A binder for this site on a Bacteroidota thioredoxin family protein faced a mixed chemical problem. Loops presented aromatic rings, basic side chains and exposed backbone, while the helical surface beside them carried several acidic groups. One small nanobody face had to accommodate both.

Target sequence: MRYFIPLLLGVVLCMSAAWRTDFAQAKTDAAKQHKYIILKFSGSDWCIPCIRMKKKIFDQEVFQQYAKEKLILVNADFPRQKKNMPAEDVIKANDALAEQYNKSGHFPLTLLLDAEGKILKTWDGYKDMTPEEFVKEIKGVLHE

Starting nanobody: EVQLVESGGGLVQAGGSLRLSCVASGIDFDYANMAWYRQPPGNERDWVATIMGGATNYADSVKGRFTVSRDNAKNTLYLQMNSLEPEDTATYYCWDIMSKIWGQGTLVTVSS

A model of the two together, with the target as the first chain:
């Protein structure tokens, strides 16, 4: 039956690691879905506080449930090992994002953006906080 | 152990040029994300330039005058400073973003 194949594809696309690399499309989708964007800059194979923030906040159920409803998630990763480098077009896109949003190279850097890419909130570094506290800060900025 | 050693500072007249060097040891330099900062006398340390991945980025006050580059064979980060102004007077530091290690600094004095 053709109509349960789309359901299976939807489930696959909703995995907990739903961080994208396509910022231009993310802005389009955020506008269409009336969502906001979290853009994070990470060093996945070297940045200890980036790894801790992922584990302690971004992978947690509280954040994931909120993100599913309200956010489009974009990750600009800057790995150090050659084997971890993304495709060339992703590298160029991440370089362009760093030029626009992270010129001085802060890691981790996490931005809350509207659908036009306007910065609504910046988290520079990882301060020890719970996923509940992080979501509360987002809600405060969005007046929810 | 990561060590960063800056050199090339000195006294220069306004409008002049200097090239600073930062020799790195104890890191895998080929993909290092690095920056230049400067601390004017009596002031806080300010960001100057970053080399990260394939990109270079600059503070607005130095853009078009300063160029960051690297020589991976020599494990050396460079800052080429042109059209120097008295406001560029500072101690210049290189910074390894990954290890969060500073160099010792090199003094640049720009006379009017």
């Amino acid at each position: 039956m053709r109509y349960f194949i789309p359901l299976l594809l939807g489930v696959v696309l909703c995995m907990s690691a739903a961080w994208r690399t396509d910022f231009a499309q993310a802005k389009t989708d955020a506008a269409k879905q009336h969502k906001y964007i979290i853009l994070k800059f990470s060093g996945s194979d070297w940045c200890i506080p980036c790894i801790r923030m992922k584990k302690k906040i971004f992978d947690q159920e509280v954040f994931q449930q909120y993100a599913k409803e309200k956010l489009i998630l974009v990750n600009a990763d800057f790995p150090r090992q050659k084997k971890n480098m993304p495709a060339e077009d992703v590298i160029k896109a991440n370089d362009a994002l760093a030029e626009q949003y992270n010129k001085s190279g802060h890691f981790p850097l996490t931005l809350l953006l509207d659908a036009e890419g306007k910065i609504l909130k910046t988290w520079d570094g990882y301060k020890d906080m719970t996923p509940e506290e992080f979501v509360k800060e987002i809600k405060g900025v969005l007046h929810e | 152990e990561v060590q960063l050693v800056e050199s090339g500072g000195g006294l220069v007249q306004a409008g002049g040029s200097l090239r600073l060097s930062c020799v790195a040891s104890g890191i895998d330099f080929d993909y290092a994300n690095m920056a230049w900062y400067r601390q004017p006398p009596g002031n806080e340390r300010d960001w100057v330039a970053t080399i990260m991945g394939g990109a270079t980025n600059y503070a607005d006050s130095v853009k078009g005058r300063f160029t960051v580059s690297r020589d991976n064979a020599k494990n050396t980060l460079y800052l080429q400073m042109n059209s120097l102004e008295p406001e560029d007077t500072a101690t210049y530091y290189c910074w390894d973003i990954m290890s969060k290690i500073w160099g010792q600094g090199t003094l640049v004095t720009v006379s009017s």

All structures and shifts in binding described here came from computation, with no measurement to confirm them. Numbering ran sequentially along each chain, without an antibody scheme. Every edit was made to the nanobody, in the best design so far, the incumbent.

The first design changed isoleucine 97 to lysine and methionine 98 to glutamine, and was predicted to bind far worse. Both CDR3 residues had rested against the target's Trp46, with Ile97 also reaching its Gly105 and Met98 its Arg80. No reliable pose emerged, so the new contacts were unknown, although polar groups plausibly suited that ring less well.

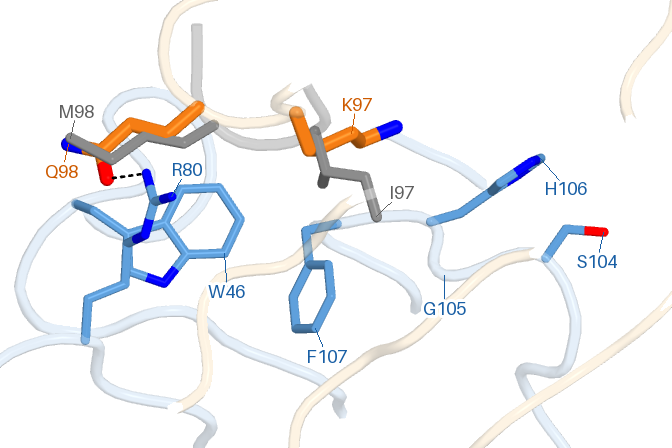
Isoleucine 97 to lysine and methionine 98 to glutamine near target Trp46, Arg80 and Gly105, with old side chains gray, new ones orange and target residues blue. Dashes in these pictures mark polar contacts in a single prediction; a bond that most other predictions lack is treated as absent in the text.

Changing asparagine 33 to proline in CDR1 was expected to enhance affinity. The asparagine had only grazed the target's Trp46 and Phe78, whereas proline settled against Trp46. Its compact, nonpolar ring probably made a better partner for the indole than an amide did. This design became the incumbent.

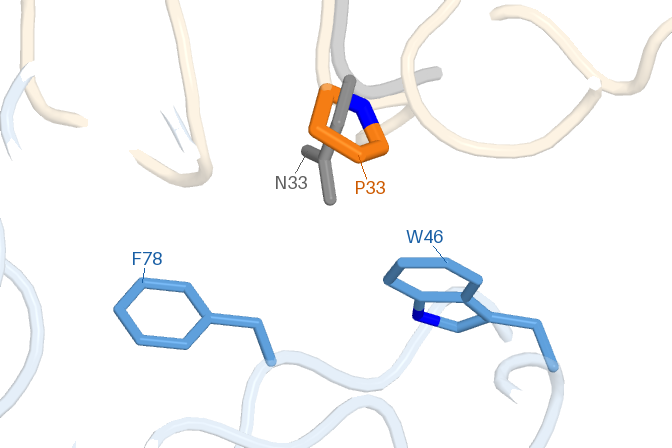
Asparagine 33 to proline, beside target Trp46 and Phe78.

Glycine 54 to arginine, together with methionine 98 to serine, was predicted to bind better. In CDR2, a backbone hydrogen bond to the target's Asp95 gave way to a salt bridge with its Glu88. Ser98 still touched target Trp46 and now hydrogen-bonded to Arg80, while the nanobody's Tyr31 reached target Lys82. Either edit could have supplied the gain, and both were carried forward.

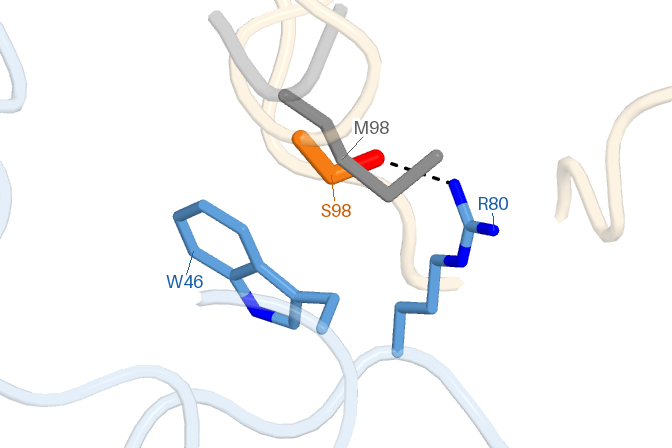
Methionine 98 to serine, with target Trp46 and Arg80.

The next design combined tyrosine 31 to glutamate with isoleucine 97 to glutamine and was expected to reduce affinity sharply. Tyr31 had spanned the target's Arg80, Lys82 and Met85; glutamate retained only Arg80. Gln97 stayed against target Trp46 and hydrogen-bonded to the backbone of Phe107, but that apparently could not repay the nonpolar surface given up by the pair.

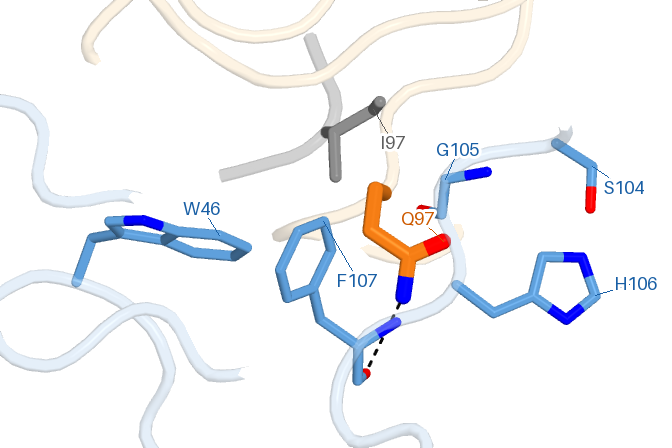
Isoleucine 97 to glutamine, among target Trp46, His106 and Phe107.

With arginine 54 to lysine, predicted binding was essentially unchanged. The salt bridge to the target's Glu88 disappeared, and lysine merely brushed its Asp95. That particular bridge thus seemed dispensable, at least while a positive charge remained nearby. The incumbent kept its arginine.

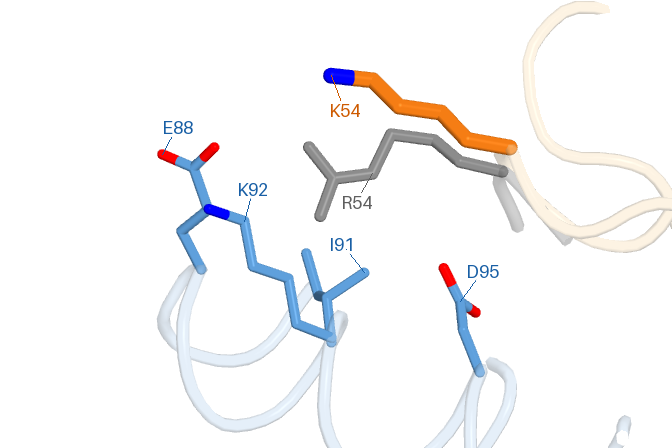
Arginine 54 to lysine, near target Glu88 and Asp95.

A design carrying aspartate 28 to tyrosine and isoleucine 97 to valine was predicted to bind worse. Tyr28 lay against the target's Arg80 and Gln81, which aspartate had hardly reached, and made a backbone hydrogen bond to Arg80. Valine, one carbon shorter than isoleucine, held target Trp46 but lost Gly105 and Phe107. That shortfall may have outweighed the added CDR1 contact.

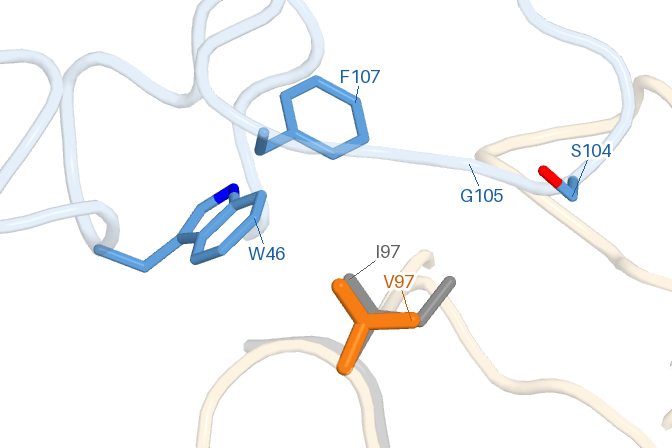
Isoleucine 97 to valine, with target Trp46, Gly105 and Phe107.

Isoleucine 97 to lysine, on its own, was expected to reduce affinity greatly. Lysine hydrogen-bonded to the backbone of the target's Ser104 and Gly105 but abandoned its Trp46 and Phe107. The likeliest reading was that these bonds were poor compensation for placing a charge where a hydrocarbon had met aromatic rings.

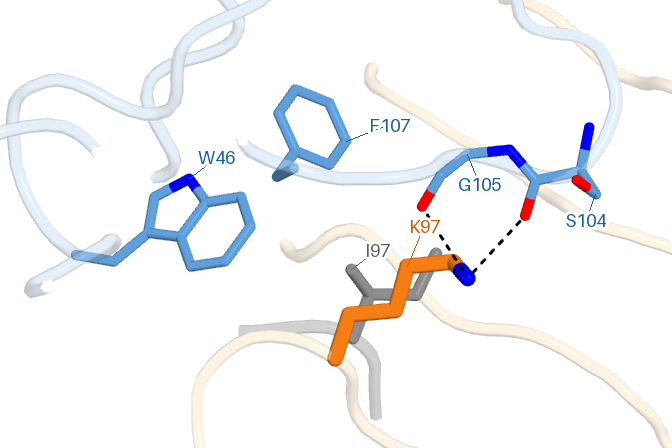
Isoleucine 97 to lysine, among target Trp46, Ser104, Gly105 and Phe107.

Predicted binding was far worse after proline 33 to phenylalanine and threonine 50 to leucine. Phe33 met the target's Phe78 instead of Trp46. In CDR2, Leu50 spread along target Lys103, Ser104 and Gly105, but had no hydroxyl to continue threonine's hydrogen bond to the Ser104 backbone. Both edits added bulk while removing an existing interaction, and their costs could not be separated.

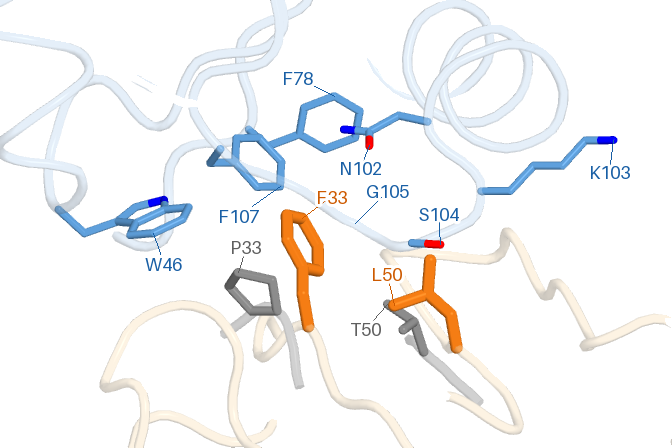
Proline 33 to phenylalanine and threonine 50 to leucine, with target Trp46, Phe78 and Lys103 to Gly105.

Pairing proline 33 to aspartate with isoleucine 97 to valine was also expected to reduce affinity steeply. Both original residues had leaned on the target's Trp46, and the edited nanobody had no trustworthy placement. A carboxylate on one side of that ring and a shorter side chain on another may have left too little hydrophobic support.

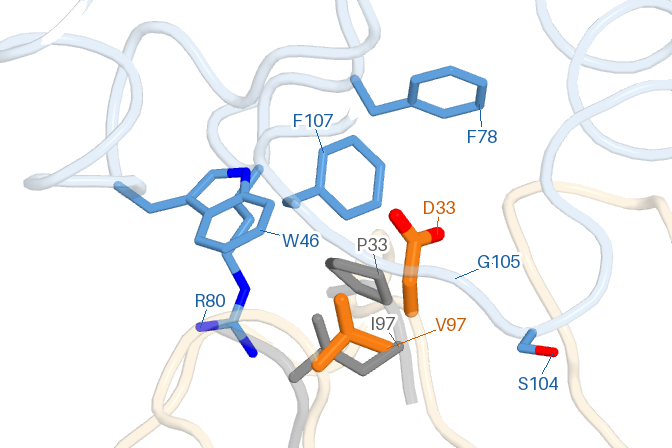
Proline 33 to aspartate and isoleucine 97 to valine, around target Trp46, Phe78 and Phe107.

The design with isoleucine 27 to asparagine and asparagine 57 to aspartate was predicted to bind much worse. Asn27 turned a glancing contact with the target's Arg80 into a backbone hydrogen bond, and Asp57 stayed against its Lys103 without forming a salt bridge. Elsewhere, the nanobody's Asp96 gained a bridge to Arg80, but its Tyr31 left that residue and its Thr50 lost the bond to target Ser104. These knock-on losses perhaps mattered more than the local changes.

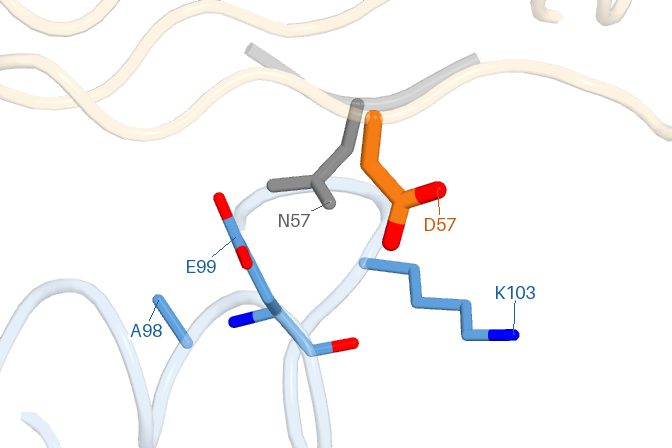
Asparagine 57 to aspartate, near target Ala98, Glu99 and Lys103.

Threonine 50 to histidine with aspartate 96 to glutamine brought a large expected drop in affinity. Thr50 had hydrogen-bonded to the target's Ser104 backbone, while Asp96 in CDR3 had no steady partner on the target. Without a dependable pose the cause stayed uncertain, though an imidazole might have been too large for threonine's place.

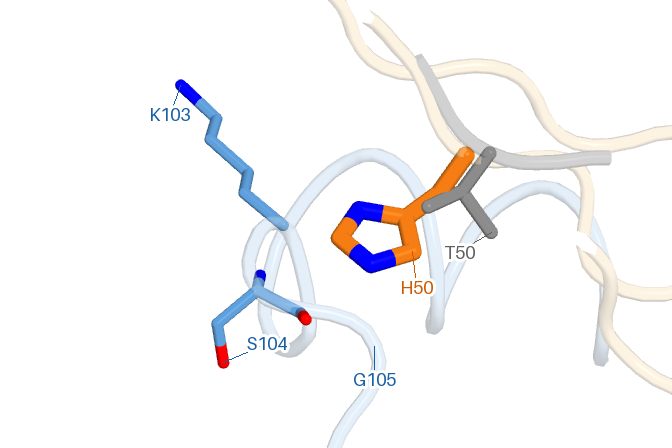
Threonine 50 to histidine, beside target Lys103, Ser104 and Gly105.

Alanine 55 to leucine and threonine 56 to isoleucine, neighbors in CDR2, gave a design predicted to bind better. Leucine lay against the target's Asp95, as alanine had, and position 56 still made no lasting contact. The new interactions arose elsewhere: the nanobody's Asn57 and Tyr58 hydrogen-bonded to target Lys103, and its Pro33 reached target Arg80. The pair may have seated the loop more favorably, and both edits entered the incumbent.

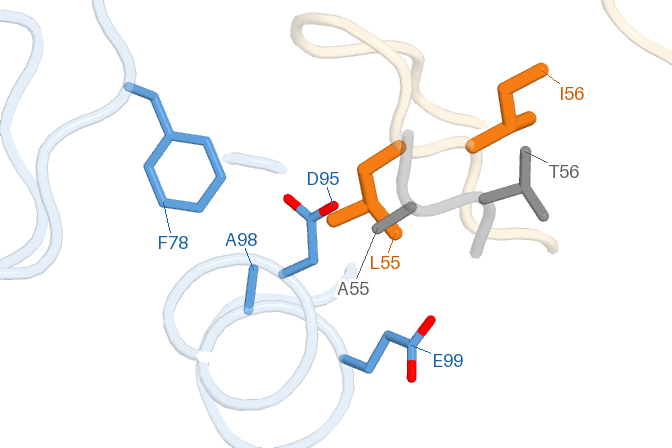
Alanine 55 to leucine and threonine 56 to isoleucine, near target Asp95, Ala98 and Glu99.

Proline 33 to valine plus threonine 50 to alanine was expected to reduce affinity. Valine kept the target's Trp46 but not its Arg80, and the nanobody's Asp28 lost a backbone hydrogen bond to that arginine. Ala50 still touched target Ser104 but could not hydrogen-bond through its side chain, suggesting that smallness alone was insufficient there.

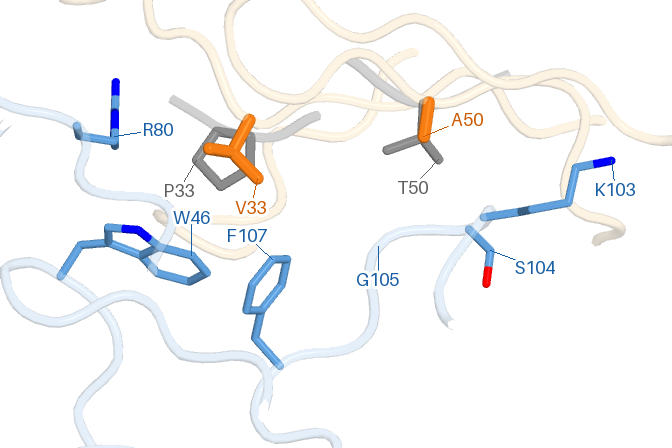
Proline 33 to valine and threonine 50 to alanine, with target Trp46, Arg80 and Ser104.

Arginine 54 to glycine, accompanied by lysine 100 to glycine, was predicted to bind about as well as the incumbent. Arg54 had by then bridged both Glu88 and Asp95 of the target; glycine offered just a backbone hydrogen bond to Asp95. In CDR3, position 100 lost its faint contact with target Phe107. The hydrogen bonds from the nanobody's Asn57 and Tyr58 to target Lys103 also went, so the contacts did not explain the even outcome. Neither edit was kept.

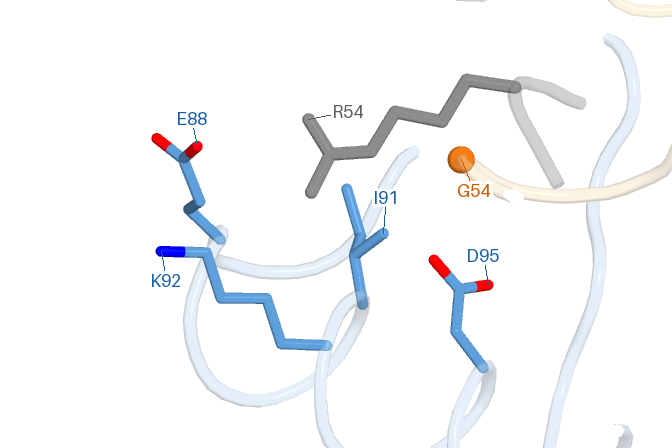
Arginine 54 to glycine, facing target Glu88 and Asp95.

Made alone, arginine 54 to glycine was predicted to bind worse. The salt bridges vanished, glycine scarcely reached the target's Asp95, and the nanobody's Pro33 slipped off target Arg80. A positive side chain therefore seemed useful here, and Gly100 may have offset its absence in the previous design.

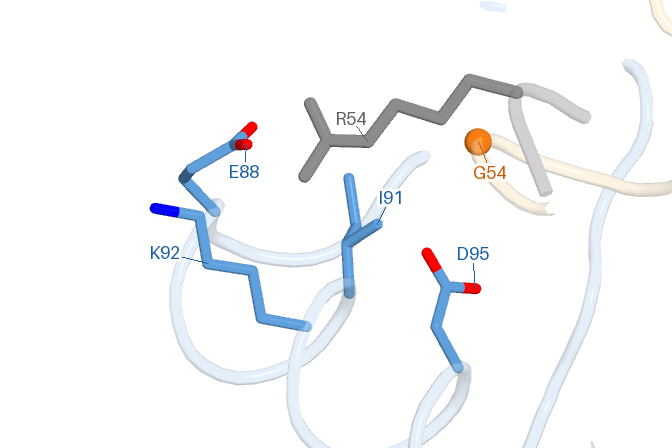
Arginine 54 to glycine, with target Glu88, Ile91, Lys92 and Asp95.

Expected affinity fell with tyrosine 58 to glutamate and isoleucine 97 to lysine. Glu58 preserved the hydrogen bond to the target's Lys103, which used the nanobody's backbone. Lys97 again bonded to the backbone of target Ser104 and Gly105, this time remaining against Trp46, while Pro33 lost target Arg80. Given its earlier showing, the lysine was the likelier liability.

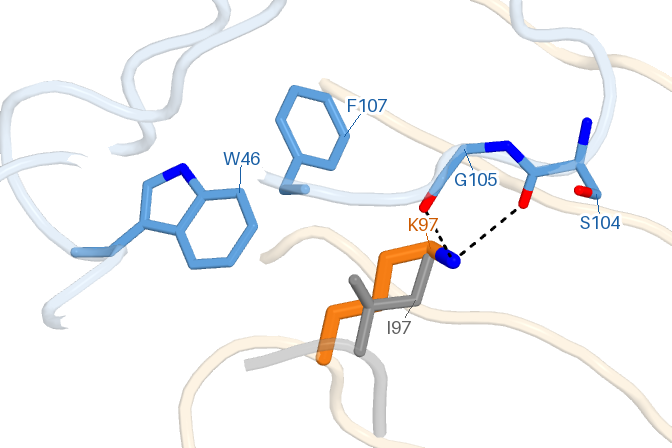
Isoleucine 97 to lysine, near target Trp46, Ser104 and Gly105.

Proline 33 to isoleucine with leucine 55 to arginine was predicted to bind worse. Arg55 stayed against the target's Asp95 and added a salt bridge to its Glu99, but Ile33 exchanged target Trp46 and Arg80 for Phe107. The new charge pair apparently did not make up for losing proline's fit, leucine's surface, or both.

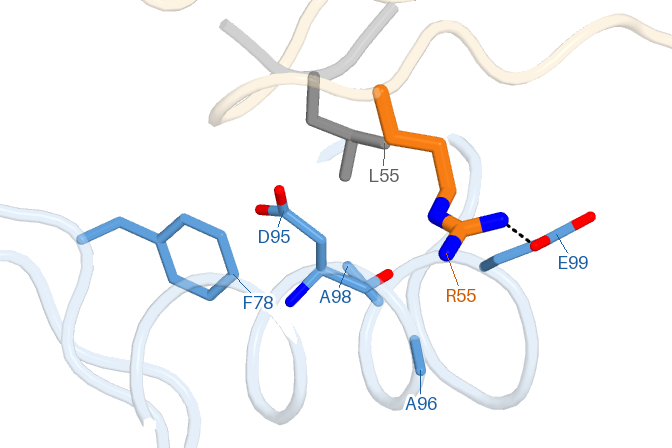
Leucine 55 to arginine, beside target Asp95 and Glu99.

The best design overall thus carried asparagine 33 to proline, glycine 54 to arginine, alanine 55 to leucine, threonine 56 to isoleucine and methionine 98 to serine. It was predicted to bind far better than the starting nanobody, with a confidently modelled interface.

Final nanobody: EVQLVESGGGLVQAGGSLRLSCVASGIDFDYAPMAWYRQPPGNERDWVATIMGRLINYADSVKGRFTVSRDNAKNTLYLQMNSLEPEDTATYYCWDISSKIWGQGTLVTVSS

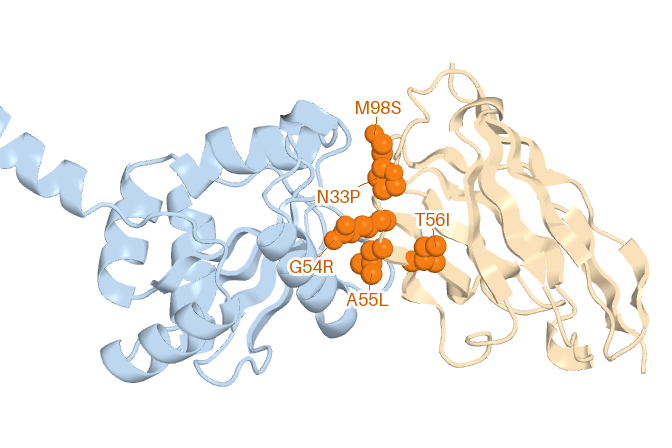
The final complex, with the target pale blue, the nanobody pale orange and side chains differing from the start as orange spheres.

The predictions favored compact nonpolar side chains around the target's Trp46, namely proline at nanobody position 33 and isoleucine at 97, with serine accepted at 98. Along the target loop from Lys103 to Phe107, they favored a small hydrogen-bonding side chain at 50, as threonine supplied, supported by the nanobody's Trp47, Met52, Asn57 and the backbone of Tyr58. Facing the target's Glu88 and Asp95, they favored a positive residue at 54, followed by leucine and isoleucine, which were supported only as a pair. At the edges, the nanobody's Asp28 and Asp60 paired with target Arg80 and Lys103, although those bridges were never tested in isolation.

The clearest thing to avoid was lysine at 97. Designs that otherwise replaced Ile97, Pro33 or Thr50 were also predicted to bind worse, though always with a second edit present. Extra hydrogen bonds and salt bridges did not rescue the modelled affinity when the fit against the target's aromatic residues or its loop backbone was sacrificed.